# A helical minibinder against a cyanobacterial DUF1795 protein

The binder covered a mixed surface of a DUF1795 domain-containing protein from Cyanobacteriota. Strands supplied aliphatic side chains and backbone groups open to hydrogen bonding, a helical stretch supplied aromatic and charged residues, and loops added polar groups.

Target sequence: MNAPSNWNTYRNPRYSFEFPYPSNWQALPMPENLDGQVFRDPQNPTLEIRGWAKLLETAVSPTTGVNSSSLETQSPTSKGDEIALSQQQNFTTNQGFRGKMQVEIGTQISSMKLTLSQGQVVYNWQGQSQSENFADYYRFFYEIASQYRIPTPEDN

The starting design was an 84-residue minibinder that met this surface with two helices.

Starting sequence: NRRERKIRRLKIILEGIDIMLYLAIKELAKVKKSKGEGMSEEEREELKEELTEQIYALFEFLPEVMRELKEEEEKLKEEERRRR

All structures and all changes in binding were computational predictions, and none was checked by measurement.

## Helix 1 and the patch around target Tyr138

The mutant p.Ile25Ala/p.Glu53Ile was predicted to be severely damaging. In the starting design, binder Ile25 on helix 1 lay against target Ile105, Phe134, Ala135 and Tyr138, while Glu53 on helix 2 had no lasting contact. The mutant could not be placed reliably on the target. Shortening a side chain in this hydrophobic patch was the likelier cause, although the edits were not separated.

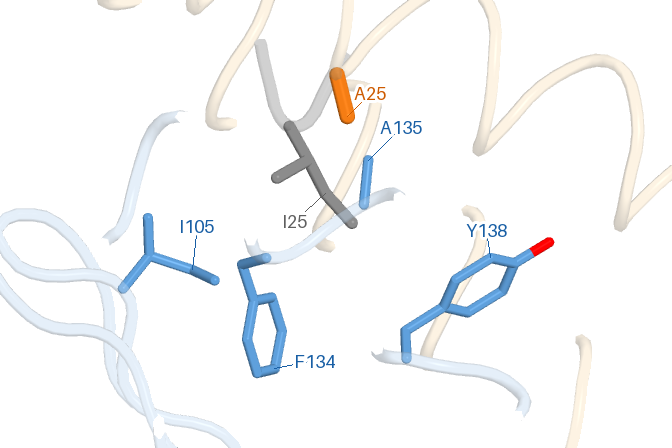
Binder edit p.Ile25Ala, with the old side chain in gray, the new one in orange, and target Ile105, Phe134, Ala135 and Tyr138 in blue. Only one of the repeated predictions is pictured each time, with dashes for its possible hydrogen bonds; the description keeps to bonds found in a majority of the models.

Next, p.Leu21Lys/p.Leu28Phe ranked far lower than the starting design. On binder helix 1, Leu21 had covered target Tyr138 and Leu28 had covered target Ile105. No trustworthy complex emerged, so the fault could have been a charge at a nonpolar contact, an oversized ring, or both.

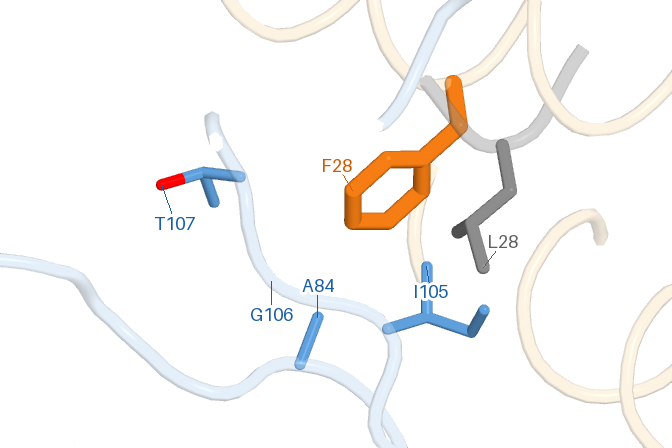
Binder edit p.Leu28Phe with target Ala84, Ile105, Gly106 and Thr107.

The mutant p.Leu21Lys/p.Arg67Ile was expected to reduce affinity sharply. Its position on the target was again uncertain. Binder Arg67 on helix 2 had no stable contact to lose, so suspicion fell on the shared lysine edit, which may have required burying a charge against target Tyr138. That edit was never tested alone, and the starting design remained the best design so far.

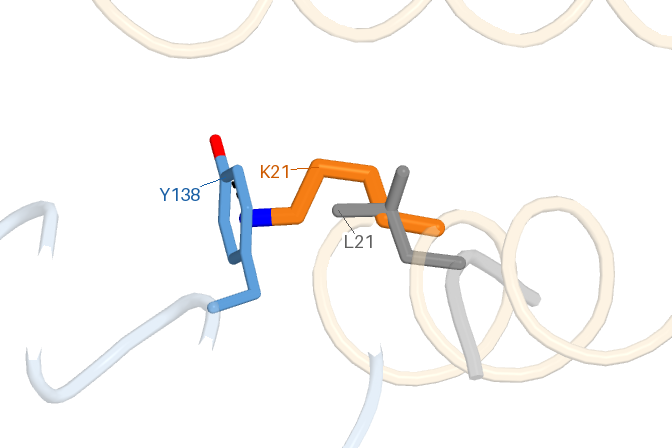
Binder edit p.Leu21Lys beside target Tyr138.

## Helix 2 and the region around target Tyr142

The single edit p.Pro63His was predicted to be highly advantageous. Binder Pro63 had only grazed target Tyr142. Histidine reached target Phe91 and Thr92 and formed hydrogen bonds with the Thr92 backbone and with Tyr142, bridging a strand and a helix. Its ring can both donate and accept hydrogen bonds, which probably suited this site, and removing proline may also have steadied helix 2.

Elsewhere, binder Leu14 gained contact with target Arg139, and binder Lys70 with target Asn94. A backbone hydrogen bond to target Gln89 passed from binder Tyr56 to Phe59. This mutant became the best design so far.

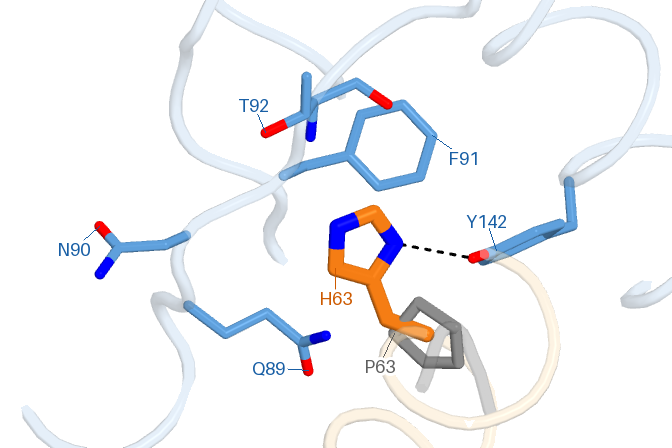
Binder edit p.Pro63His with target Gln89, Asn90, Phe91, Thr92 and Tyr142.

Made on that design, p.His63Leu ranked far lower. Leucine rested against target Gln89, Met101 and Tyr142 but could not make the histidine's hydrogen bonds. Binder Phe59 also lost its backbone bond to target Gln89, and binder Leu62 and Lys70 lost their contacts with target Tyr142 and Asn94, respectively. Since leucine forms helices readily, the earlier gain probably reflected more than the removal of proline. His63 was kept.

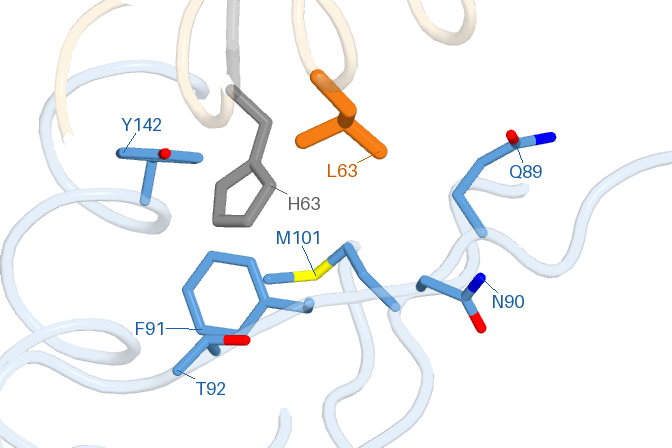
Binder edit p.His63Leu among target Gln89, Phe91, Thr92, Met101 and Tyr142.

The edit p.Glu45Phe was predicted to be tolerated, with no clear gain. Neither side chain at this helix 2 position engaged the target consistently, so the added ring had no steady partner. Binder Arg67 picked up a contact with target Thr92, but the edit was not retained.

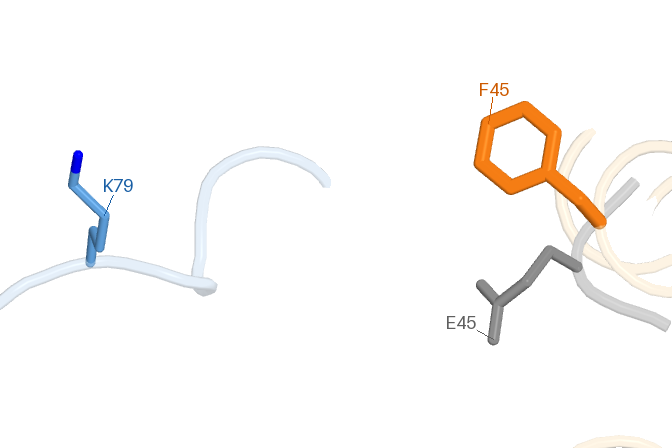
Binder edit p.Glu45Phe with target Lys79.

The mutant p.Leu62Ile was expected to reduce affinity greatly. Both isomers lay against target Tyr142 from helix 2, and the contacts did not explain the result. Isoleucine branches closer to the backbone, which might have strained the helix or the fit next to binder His63. Leucine stayed.

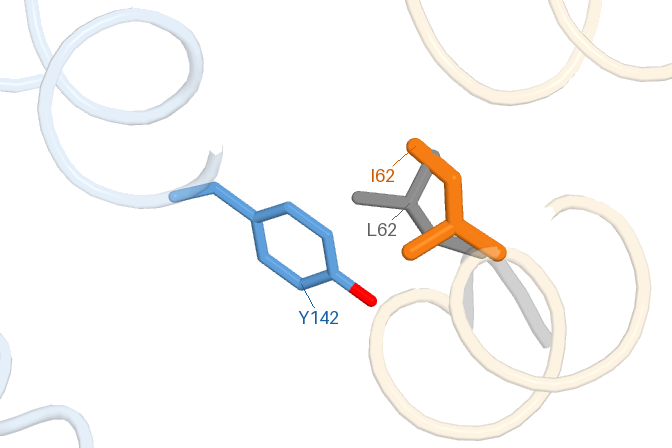
Binder edit p.Leu62Ile beside target Tyr142.

## Helix 2 along the target glutamines

The pair p.Tyr56Phe/p.Arg67Val was expected to enhance affinity. Binder Tyr56 had contacted target Ser86, Gln87 and Val103, with hydrogen bonds to Gln87 and the Val103 backbone. Phenylalanine gave up those bonds and lay along target Gln87, Gln88 and Gln89. Neither arginine nor valine at binder position 67 held a persistent contact.

The hydroxyl's bonds may not have repaid the cost of removing it from water, but neither edit could be credited alone. Both were carried forward with His63 as the best design so far.

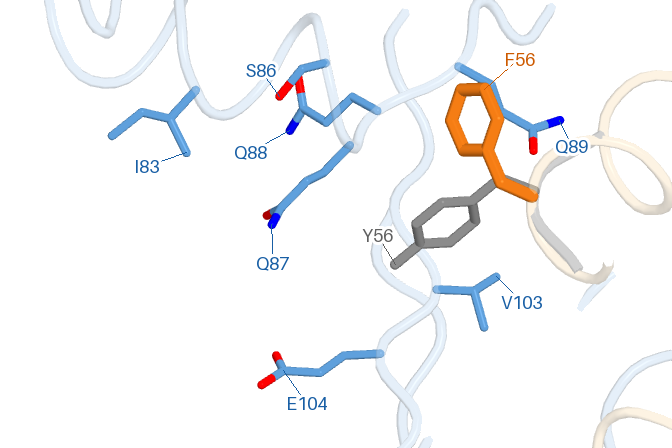
Binder edit p.Tyr56Phe with target Ser86, Gln87, Gln88, Gln89 and Val103.

Against this design, p.Glu60Gln ranked about level. Glutamate and glutamine at this helix 2 position both leaned on target Gln89, suggesting that the negative charge mattered little beside a neutral amide. The edit was set aside.

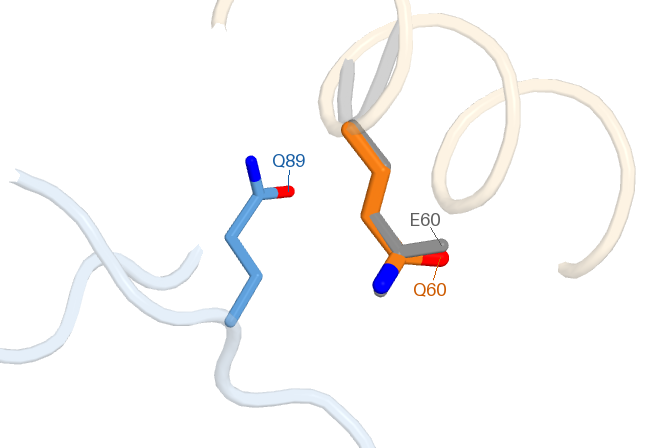
Binder edit p.Glu60Gln beside target Gln89.

## Helix 1 near target Glu132 and Asp136

The mutant p.Tyr22Arg/p.Ala29Lys was predicted to be strongly damaging. On binder helix 1, Tyr22 had rested on target Ala135 and Ala29 on target Ser131. The new arginine formed a salt bridge with target Asp136, while the lysine only brushed target Thr107 and Glu132.

The binder shifted, gaining contacts with target Leu85 and Ile105, but target Tyr138 lost its hydrogen bonds with binder Asp18 and its contact with binder Leu21. The long, positive side chains complemented the nearby acids in charge, yet one or both apparently drew the helix out of a better position. Neither was kept.

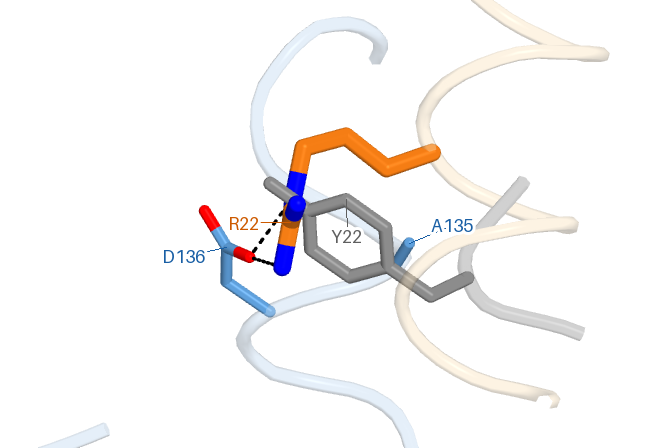
Binder edit p.Tyr22Arg with target Ala135 and Asp136.

With p.Lys33Asn/p.Glu60Ala, affinity was expected to stay roughly unchanged. Binder position 33 on helix 1 traded its salt bridge with target Glu132 for packing against target Thr107 and a hydrogen bond to its backbone. On helix 2, Ala60 hardly reached target Gln89. Either the original contacts were worth little or the new ones compensated, and the edits were not adopted.

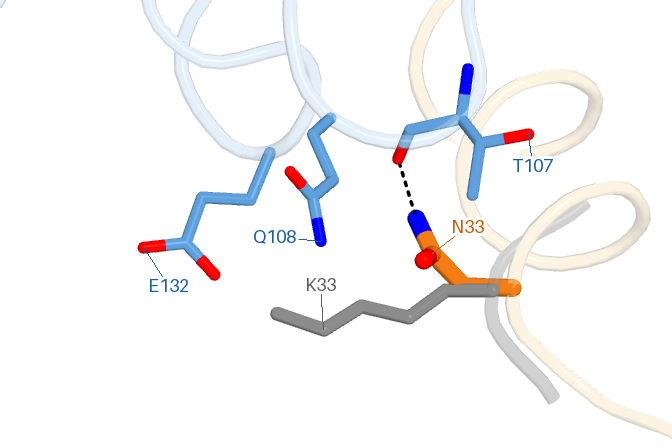
Binder edit p.Lys33Asn with target Thr107, Gln108 and Glu132.

The mutant p.Lys33Arg/p.Lys70His was predicted to be tolerated. Binder Arg33 preserved the salt bridge with target Glu132, and His70 on helix 2 met target Asn94 as lysine had. Equivalent contacts probably explained the even result, and the best design so far was unchanged.

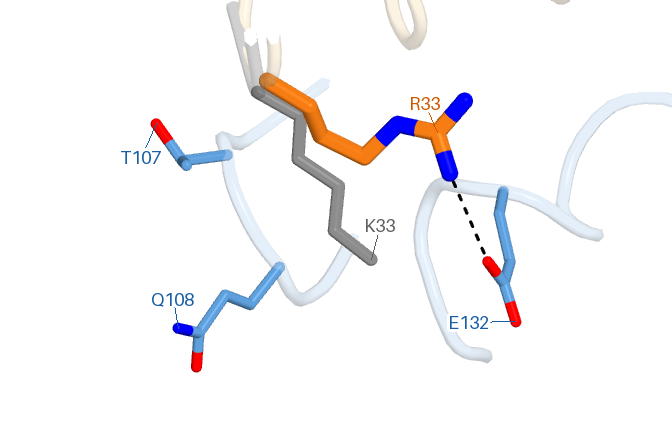
Binder edit p.Lys33Arg with target Thr107, Gln108 and Glu132.

## The hydrophobic patch at target Ile105 and Phe134

The edit p.Ile25Tyr ranked about the same as the best design so far. In that design, binder Ile25 touched target Phe134, Ala135 and Tyr138, and tyrosine extended this reach to Val103 and Ile105. Contacts on helix 2 were rearranged: binder Phe59 left target Tyr138 and gained packing against target Gln89 and Met101, while binder Glu60 lost its Gln89 contact. The patch seemed to have room for a ring, with gains and losses cancelling. Isoleucine was retained.

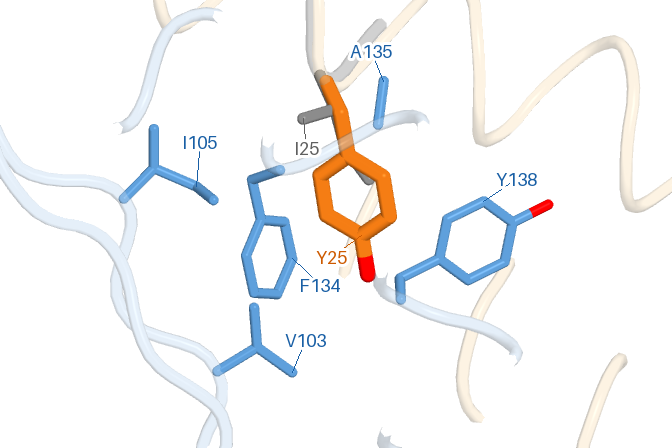
Binder edit p.Ile25Tyr among target Val103, Ile105, Phe134, Ala135 and Tyr138.

The mutant p.Ile55Trp was expected to reduce affinity. Ile55 on binder helix 2 had scarcely met target Ile105, whereas tryptophan spread over target Val103, Ile105, Phe134 and Tyr138. Contacts also appeared with target Leu85, Ser86 and Gly106. However, binder Ile25 lost target Tyr138, binder Lys26 lost its hydrogen bond to the target Glu132 backbone, and binder Ala29 left target Ser131. The bulky indole probably competed for surface that helix 1 already covered, and the edit was dropped.

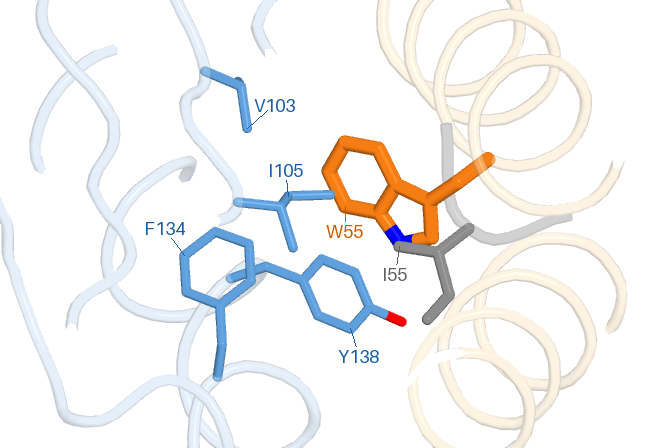
Binder edit p.Ile55Trp with target Val103, Ile105, Phe134 and Tyr138.

## The target helix from Ala135 to Tyr142

The edit p.Leu14Ile was predicted to be tolerated. Leu14 on binder helix 1 had lain against target Arg139, which isoleucine only skimmed, and binder Phe59 gained contact with target Met101. Close packing at binder position 14 appeared to count for little, and the edit was not carried forward.

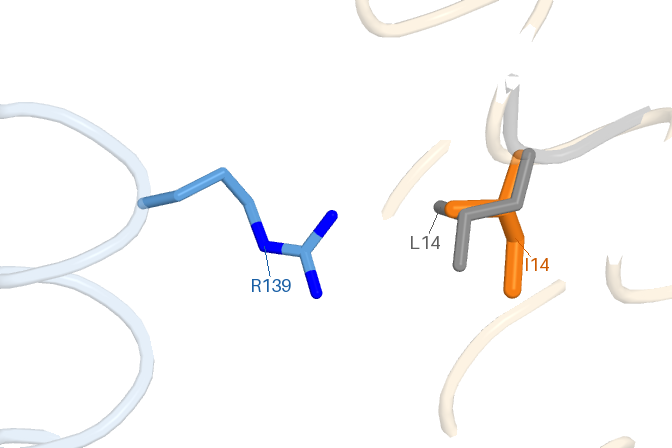
Binder edit p.Leu14Ile beside target Arg139.

The mutant p.Tyr22Trp/p.His63Phe ranked far lower than the best design so far. Binder Trp22 kept the contact with target Ala135 and added a hydrogen bond to target Asp136. Binder Phe63 settled among target Gln89, Met101, Val103, Met112 and Tyr142, without the histidine's hydrogen bonds. The binder moved, and although it made some new contacts, its Ile25, Lys26 and Leu28 came away from target Phe134, Ala135 and Ile105, respectively. As with p.His63Leu, nonpolar packing seemed a poor substitute for the histidine's bonds, though the tryptophan may have contributed to the loss.

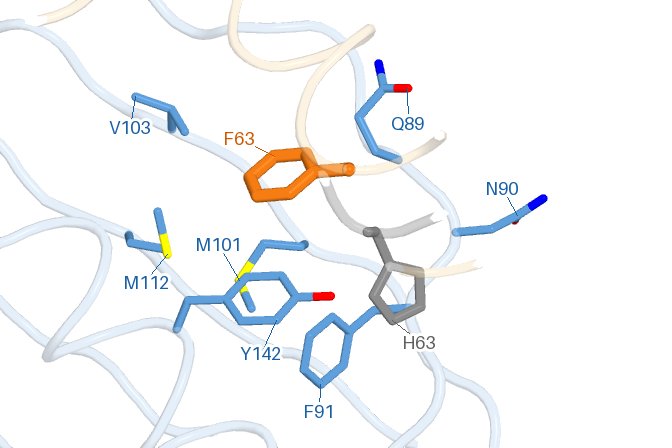
Binder edit p.His63Phe among target Gln89, Phe91, Met101, Val103, Met112 and Tyr142.

## The whole interface

The overall best design was p.Tyr56Phe/p.Pro63His/p.Arg67Val. It ranked far higher than the starting design, and its interface was predicted with confidence.

Final sequence: NRRERKIRRLKIILEGIDIMLYLAIKELAKVKKSKGEGMSEEEREELKEELTEQIFALFEFLHEVMVELKEEEEKLKEEERRRR

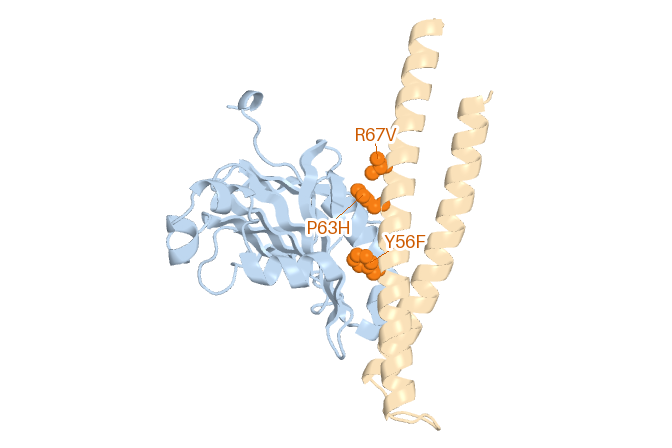
The final complex, with the target in pale blue, the binder in pale orange, and side chains that differ from the start as orange spheres.

On binder helix 2, the predictions favored histidine at position 63, hydrogen bonded to target Tyr142 and the Thr92 backbone, with leucine rather than isoleucine at 62. Binder Phe59 and Met66, which were never varied, supplied hydrophobic packing nearby. Phenylalanine at binder position 56, along the target glutamines, was favored in combination with valine at 67.

On helix 1, the predictions favored keeping leucines at 21 and 28 and a sizeable side chain, isoleucine or tyrosine, at 25, over the patch formed by target Ile105, Phe134 and Tyr138. Binder Asp18, also unvaried, bonded to target Tyr138 and Arg139. Binder positions 14, 33, 45, 60 and 70 accepted the substitutions tried without clear benefit.

The predictions argued against a nonpolar replacement for binder His63 and against tryptophan at 55. Less certainly, because the edits came in pairs, they disfavored lysine at 21, alanine at 25, and long positive side chains at 22 and 29 together. New salt bridges or broader packing were not predicted to help when they displaced helix 1 from its existing contacts.